# Antibody edits at the surface of an Acinetobacter lysozyme inhibitor

The target is the membrane-bound lysozyme-inhibitor of c-type lysozyme from Acinetobacter.

Target sequence: MKIKLITLTLALSAASLANAHNHEQLISNDYQLFSPEITSKITEHKPVSLDFIASAISTPTQAVLKENLGETKNVVVISDAETWYYGVQITDQANQKCSVSFIFDRENGKLSTSADLVSFHPVECELAVAQKLEKKNN

Starting antibody Fv (heavy chain H:, light chain L:, each numbered sequentially): VH: EVQLVESGGGLVQPGGSLRLSCAASGLFLIFEDMRWVRQAPGKGLEWVSLISGSGKTLYADSVKGRFIISRHNSKNILYLQMNSLRAEDTAVYFCARDEGHPNRLVWGQGTAVTVSA VL: DIQLTQSPSFLSASVGDRVTITCRASQGIKNYLAWYQQKPGRAPKLLIYAASKLESGVPSRFSGSGSGTVFTLTISSLQPEDFATYYCQQSYSRRLTFGQGTKLEIK

Co-folded model of the target and the binder:
């Protein structure tokens, strides 16, 4: 599939990739500001490989996140869920800094062992992982 | 920029079925919580369904068991399969992107569904 | 589910007026409250998120306040384009809910 996001100027092409492709620089603050209170508090970016973050996004669990990214202080608790926010730096993708968050449902007072991806920013991170997942599925 | 374009609305008899589509650009559905929200004529907004980036689904009680949210990842299309339709399902249906906390929605233009004998 | 109740349901006002719309939640929802404007035949447009933060491109005459269970949307000097229906929406649960709406009409 040709993903329009690859060709879009908005997501685009991200300042961290501009030197390679001269992509139109996107003002992507809207993505980064969806959770401005939490995102602004992310001060550390854990180094990860592209392979790891692509795998973690595909099958996020408490165990995988804790073992590889550790505990996060950036937690948002709502009535029926809890969201963990992480900073990561993809070392084999030009050291791209990303914010990523995972939501865990809460049932009967117990937090689920599996999560869903809620956010992953900026678009350079999305593009890198989407391309990796396409190759993995081929 | 994110764009969401709904289609597939129309006139259908009670008990019938319809499948709505939402073509997305400017985002990857596999990284997003996506929602359907509906608005009956002259009425307020009602959340209908959610599909998460990992494929988990959630439904409003009024549609659970009758509606199925799904997506085609490579086409970047969100679907709502509506079965056993009732007159009270008559509404404009919006797809919406829901990203992070606090949640805020980015909306498509909507597609109208009329359930009438 | 978390119920949101708006008041008033209907408001008649003149250009230049200051108007206030209230949204009350059935339980505490912290600041996870958004306000939308909707004109007939159009999708809702986001005005305020996180109870008080102004969405990019929205005029500064719009403001939001509140936390917990009671929230307000204020338009400081009503303009002709502000006649619309306004909705609050909570995101303290993944099961999002909306207020019933407040229709703002020209006097």
């Amino acid at each position: 599939m040709k993903i329009k996001l690859i060709t879009l100027t908005l997501a685009l092409s991200a300042a961290s990739l501009a030197n390679a492709h001269n992509h139109e620089q996107l003002i992507s603050n809207d993505y980064q500001l969806f959770s401005p209170e939490i995102t602004s508090k992310i001060t550390e970016h854990k180094p990860v490989s592209l392979d790891f973050i692509a795998s973690a996004i595909s099958t996020p669990t408490q165990a995988v996140l804790k073992e590889n990214l550790g505990e996060t202080k950036n937690v948002v608790v709502i009535s029926d869920a809890e969201t963990w926010y992480y900073g990561v730096q993809i070392t084999d993708q030009a050291n791209q800094k990303c914010s990523v968050s995972f939501i865990f449902d809460r049932e009967n007072g117990k937090l689920s062992t599996s999560a869903d991806l809620v956010s992953f920013h900026p678009v350079e991170c999305e593009l890198a992982v989407a391309q990796k997942l396409e190759k993995k599925n081929n | 920029e994110v764009q969401l374009v709904e289609s597939g609305g129309g006139l259908v008899q009670p008990g019938g079925s319809l499948r709505l589509s939402c073509a997305a650009s400017g985002l990857f559905l596999i990284f997003e919580d996506m929602r359907w929200v509906r608005q009956a004529p002259g009425k307020g907004l009602e959340w209908v369904s959610l599909i998460s980036g990992s494929g988990k689904t959630l439904y409003a009680d009024s549609v659970k068991g009758r509606f199925i949210i799904s997506r085609h990842n490579s086409k970047n299309i969100l679907y709502l399969q509506m079965n056993s339709l009732r007159a009270e399902d008559t509404a404009v249906y919006f797809c919406a992107r829901d990203e992070g906390h606090p949640n805020r929605l980015v909306w498509g233009q909507g597609t109208a569904v009329t359930v009438s004998a | 589910d978390i119920q949101l109740t708006q008041s008033p349901s209907f408001l008649s006002a003149s250009v230049g007026d200051r108007v206030t719309i209230t949204c009350r939640a059935s339980q505490g929802i912290k600041n996870y409250l958004a306000w939308y404007q909707q004109k007939p035949g159009r999708a809702p447009k986001l005005l305020i998120y996180a109870a008080s933060k102004l969405e990019s491109g929205v005029p500064s005459r719009f403001s939001g306040s509140g936390s917990g269970t009671v929230f307000t949307l204020t338009i400081s000097s009503l303009q002709p384009e502000d006649f619309a229906t306004y909705y609050c929406q909570q995101s303290y649960s993944r099961r999002l809910t909306f207020g019933q709406g407040t229709k703002l009409e020209i006097k």

Every structure and binding outcome described here is computed rather than measured.

## CDR-L1 and the target's V76–I78 strand

Step 1 is L:Y32V, replacing a tyrosine that rests on target V76 and I78. The predicted effect is negative. Valine reaches only I78, and in the shifted pose H:H101 also loses V76. This hydrophobic patch probably needs a larger side chain. The starting sequence remains the working design.

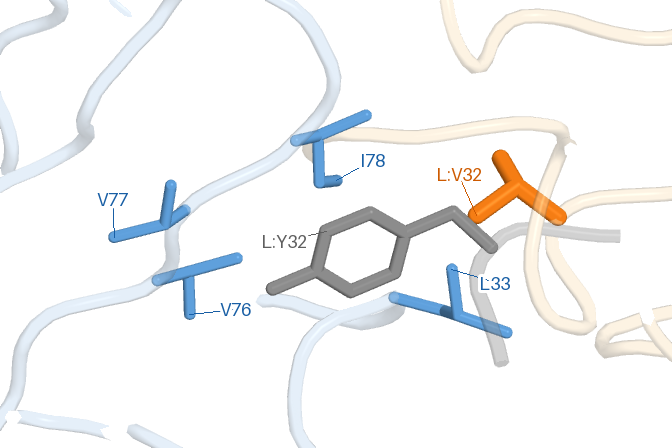
L:Y32V near target V76 and I78, with the old side chain gray, the new one orange and target residues blue. Only one of the repeated predictions is pictured each time, with dashes for its possible hydrogen bonds; the discussion ignores those that don't recur across predictions.

## CDR-H1 and the helix beginning at target E126

Step 2, H:I30R, changes an isoleucine that only grazes target L117 and L133. The calculation favors the edit, and it is carried forward. Arginine packs against L133, perhaps through its long aliphatic stem. The pose also moves, letting H:S52 and H:S54 hydrogen-bond to the backbone of target D116, so the benefit may be partly indirect.

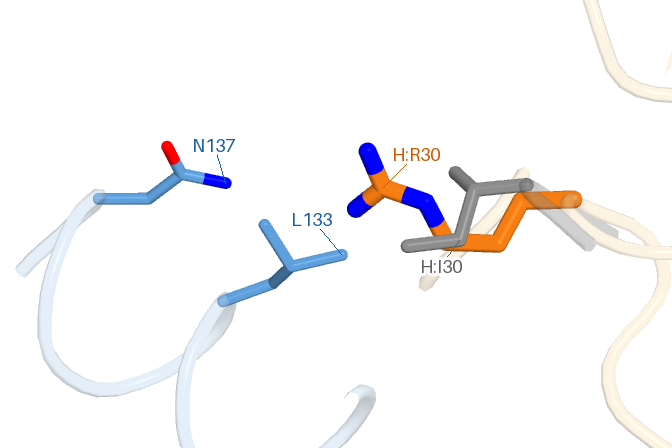
H:I30R with target L133 and N137.

Step 3 combines H:E32H + H:E99D + L:Y32F. H:E32 hydrogen-bonds to target Y31 but lies near the like-charged target E126, H:E99 brushes target D30 and Q32, and L:Y32 now rests on target I78 alone. The combination is computed to be strongly favorable and becomes the working design. H:H32 packs on and hydrogen-bonds to E126, L:F32 covers both V76 and I78, and H:D99 makes little contact. Exchanging repulsion for a hydrogen bond is a plausible reason, although no edit is tested alone.

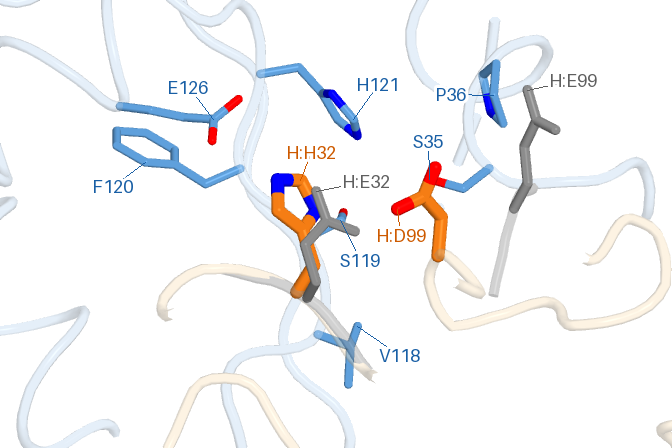
H:E32H + H:E99D near target S119, H121 and E126, with the old binder laid onto the new pose.

In step 4, the edits are H:F28I + H:R30K + H:D99W. H:F28 lies against target E126, L127 and A130, H:R30 meets L133, and H:D99 skims S35, S119 and H121. This set is disfavored by the calculation. Isoleucine loses L127, lysine hardly reaches L133, and tryptophan finds no substantial contact. Thinner coverage of the helix may explain the result.

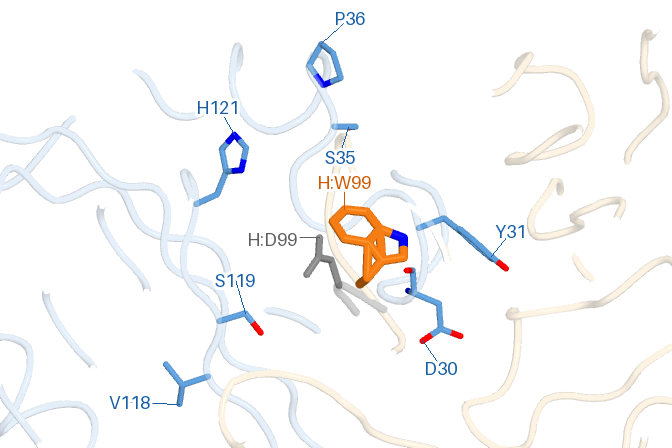
H:D99W near target D30, Y31, S35 and H121.

## CDR-H3, the light chain and the target strands

Step 5 introduces H:G100R + H:N103V + L:R94D. H:G100 has faint contact with target Y85 and V118, as H:N103 does with Q32. L:R94 touches target D80, A81 and I103 and forms salt bridges with D105 and D116. The predicted effect is strongly negative, and no reliable binding arrangement emerges. Placing an acid where arginine paired with two aspartates is a likely cause, though the heavy-chain edits may contribute.

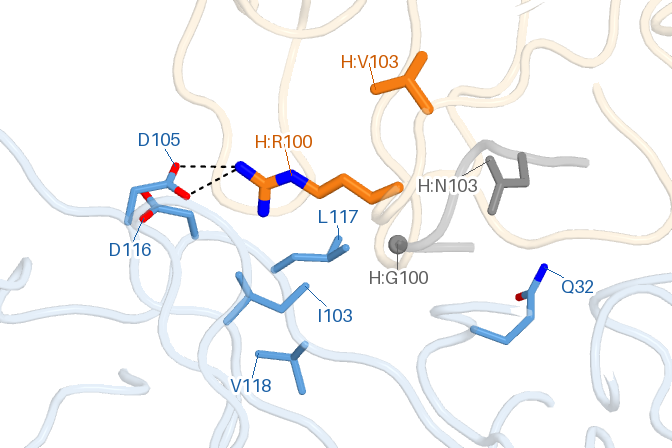
H:G100R + H:N103V with target Q32, I103, D105 and D116.

Step 6 is H:G100H + H:H101F + L:S52D. H:G100 again only grazes target Y85 and V118, H:H101 at this stage rests on F34, and L:S52 has no consistent partner. The edits are computed to be favorable, and all three enter the working design. H:H100 hydrogen-bonds to target S101 and S119 and packs on I103, L117 and S119. H:F101 meets target I38 and V76, while L:D52 stays out of contact. Histidine plausibly suits a surface mixing hydroxyls with hydrocarbon, and phenylalanine a nonpolar one, but their contributions cannot be separated.

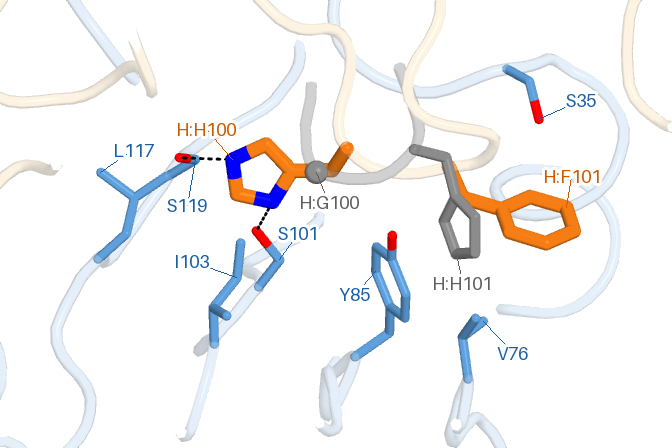
H:G100H + H:H101F with target V76, S101, I103, L117 and S119.

## CDR-H1, CDR-H2 and the surface around target D116

Step 7 makes H:H32V + H:S54K + H:K56Y. H:H32 contacts target L33 and E126, H:S54 hydrogen-bonds to the D116 backbone, and H:K56 forms salt bridges with D105 and E107. The calculation strongly disfavors the result. Valine retains only L33, the new lysine keeps a backbone bond to D116 but loses serine's side-chain bond, and tyrosine merely packs on D116. Removing several polar partners from an acidic surface is probably costly.

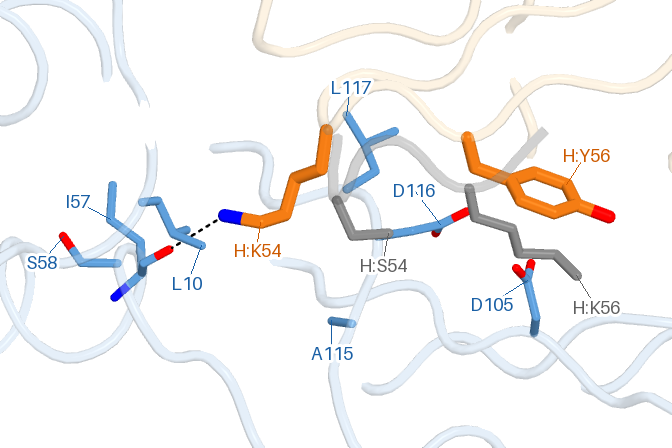
H:S54K + H:K56Y near target D105, D116 and L117.

Step 8 applies H:F31Y + H:D33T + L:R95P. H:F31 nestles among target I57, F120, E126, V129, A130 and L133, H:D33 packs on L117, and L:R95 brushes D80. The predicted effect is strongly negative. Tyrosine keeps much of the packing and hydrogen-bonds to the A130 backbone, but loses L133 and a backbone bond to target S119. Threonine scarcely meets L117, and proline has no steady contact. The added hydroxyl may fit this largely nonpolar site poorly, though the other edits could also be responsible.

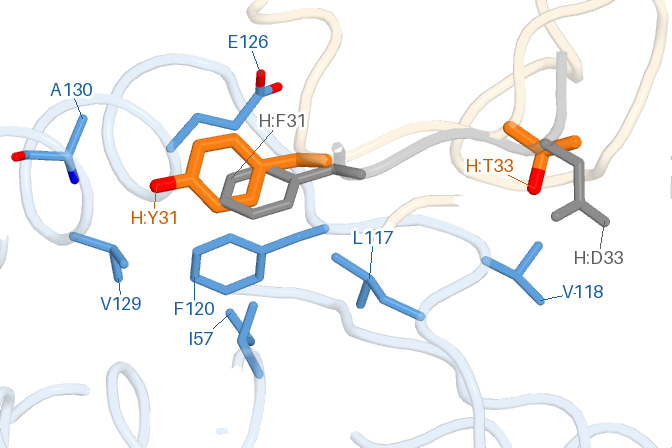
H:F31Y + H:D33T with target I57, L117, F120, V129 and A130.

For step 9, H:F28P + H:D33T + L:R94Y alters the phenylalanine on the target's E126 helix, the aspartate on L117, and the arginine paired with D105 and D116. These edits are computed to be highly unfavorable. Proline and threonine make no steady contact, and tyrosine keeps only a backbone bond to target D80. Helix packing and salt bridges disappear together, and either loss could matter.

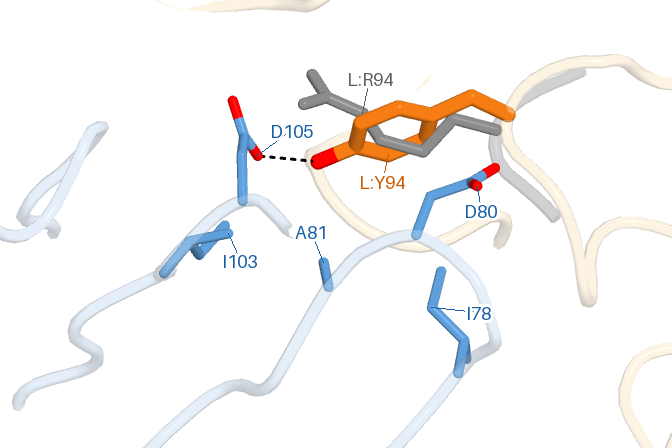
L:R94Y near target D80, I103 and D105, with the old binder laid onto the new pose.

Step 10 is H:R30P + H:S52D + H:G53A. H:R30 rests on target L133, while H:S52 and H:G53 both hydrogen-bond to the D116 backbone. The set is heavily disfavored by the calculation, which cannot place the antibody with confidence. Repulsion between the new aspartate and D116 is one possible reason, and altered loop geometry from proline or alanine is another.

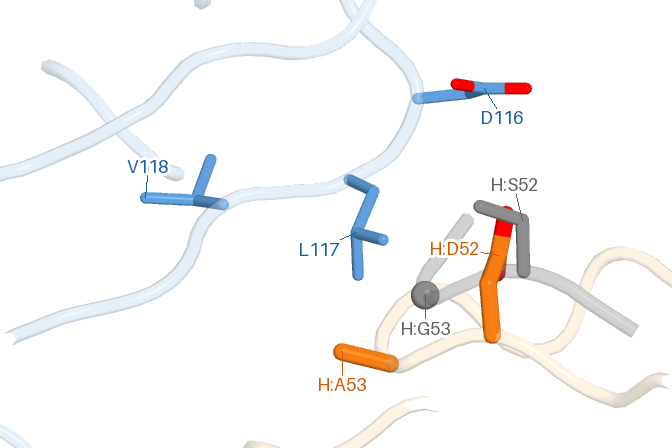
H:S52D + H:G53A beside target D116, L117 and V118.

Step 11 tests H:S52D + H:K56L + L:S93V. Here H:S52 bonds to target D116, H:K56 pairs with D105 and E107, and L:S93 hydrogen-bonds to D80. The predicted effect is sharply negative, again without a dependable model of the complex. Adding an acid and removing a base beside this acidic cluster probably undermines charge complementarity. H:S52D is common to this step and the previous one, but is never isolated.

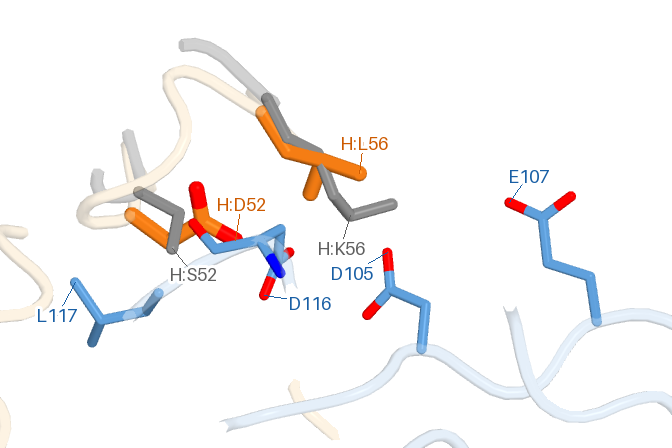
H:S52D + H:K56L near target D105, E107 and D116, with the variant laid onto the earlier design's pose.

Step 12 brings H:D33L + H:S52A + H:P102F. H:D33 touches target L117, H:S52 packs on D116 and bonds to its backbone, and H:P102 lacks a steady partner. The predicted effect is about neutral, so the working design stands. Leucine packs on target V118 and pairs with its backbone, alanine still touches D116, and phenylalanine reaches S35. These gains may offset the lost serine bond. That bond appears dispensable in this setting, suggesting that aspartate's charge or size mattered more in steps 10 and 11.

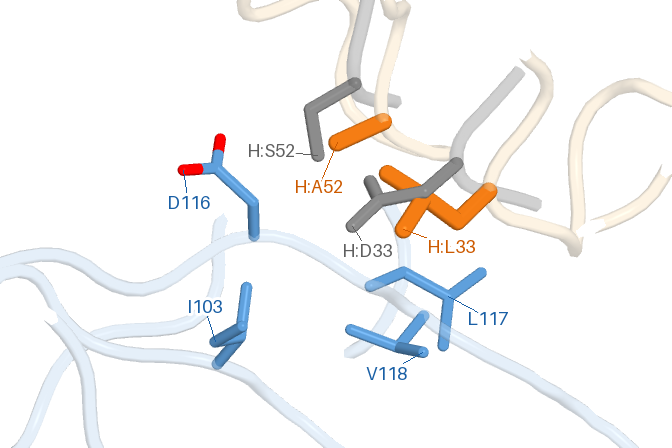
H:D33L + H:S52A with target D116, L117 and V118.

## Loop contacts along the target sheet

Step 13 comprises H:H100I + H:F101K + L:Y92H. H:H100 sits on target S101, I103, L117 and S119, H:F101 on I38 and V76, and L:Y92 on I78 and S79, with backbone bonds to S79. The outcome is computed to be unfavorable. L:H92 preserves the tyrosine's contacts, but isoleucine packs on target F34 instead of the strands, and lysine only skims Y85. The lost CDR-H3 contacts are the likelier cause.

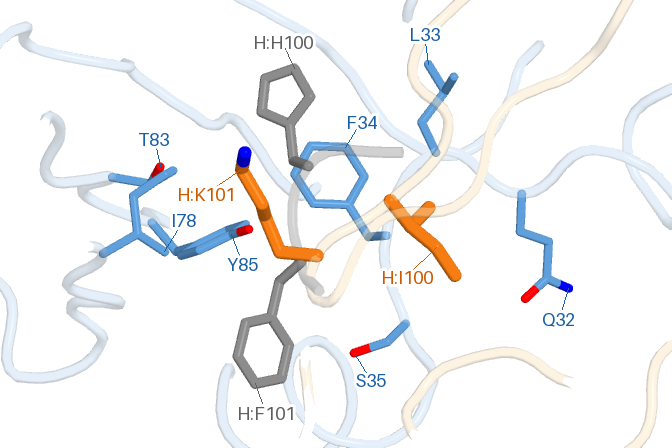
H:H100I + H:F101K near target F34, I78, T83 and Y85.

Step 14 is H:G53A alone, at a glycine whose backbone hydrogen-bonds to that of target D116. The calculation strongly disfavors it. Alanine packs on target L117, but the backbone pairing disappears, H:S52 bonds to the D116 side chain instead of its backbone, and H:D33 ends up near that like charge. Even a methyl group seems to disturb this close fit, so the same edit may have contributed in step 10.

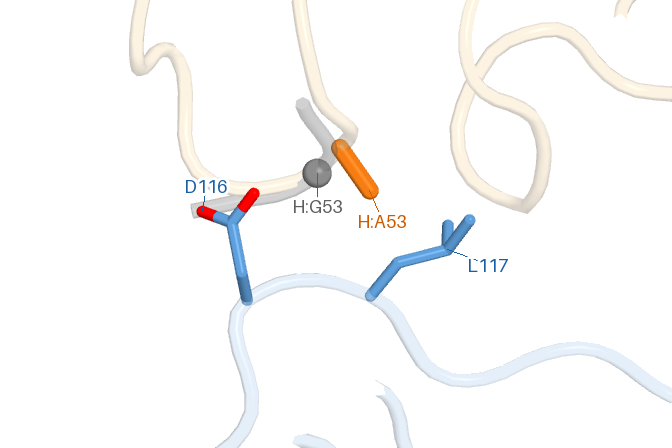
H:G53A beside target D116 and L117.

## The complete interface

The best design is that of step 6, carrying H:I30R + H:E32H + H:E99D + H:G100H + H:H101F + L:Y32F + L:S52D. It is strongly favored over the start by the calculation, and its interface is confidently predicted.

Final sequence: VH: EVQLVESGGGLVQPGGSLRLSCAASGLFLRFHDMRWVRQAPGKGLEWVSLISGSGKTLYADSVKGRFIISRHNSKNILYLQMNSLRAEDTAVYFCARDDHFPNRLVWGQGTAVTVSA VL: DIQLTQSPSFLSASVGDRVTITCRASQGIKNFLAWYQQKPGRAPKLLIYAADKLESGVPSRFSGSGSGTVFTLTISSLQPEDFATYYCQQSYSRRLTFGQGTKLEIK

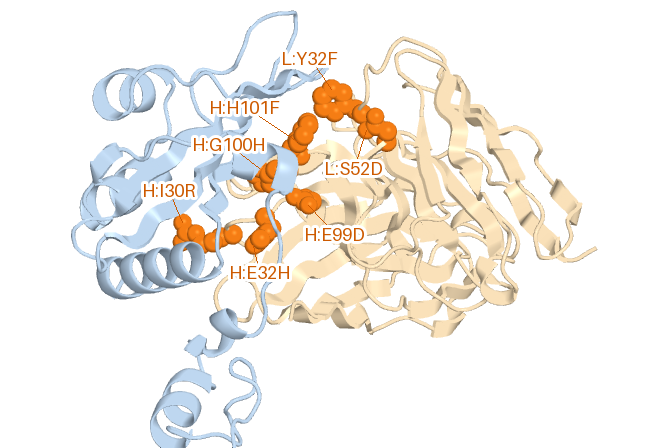
The final complex, with the target pale blue, the binder pale orange and side chains that differ from the start as orange spheres.

The predictions favor aromatic rings on the target's hydrophobic surfaces: H:F28 and H:F31 on the E126 helix, H:F101 on I38 and V76, and L:F32 on V76 and I78. They also favor the long H:R30 at target L133, and histidines offering both packing and hydrogen bonds, H:H32 at E126 and H:H100 at S101 and S119. The target's acidic cluster of D105, E107 and D116 appears to want the positive charges of H:K56 and L:R94, with small residues at H:52 to H:54. L:Y92 and L:S93 add hydrogen bonds to target S79 and D80.

The calculations argue against acids facing D116 or E126, removing the salt bridges, and shrinking the aromatic contacts. Much of this evidence comes from grouped edits. The most direct warnings, from single edits, are against valine at L:32 and against replacing H:G53 with even an alanine.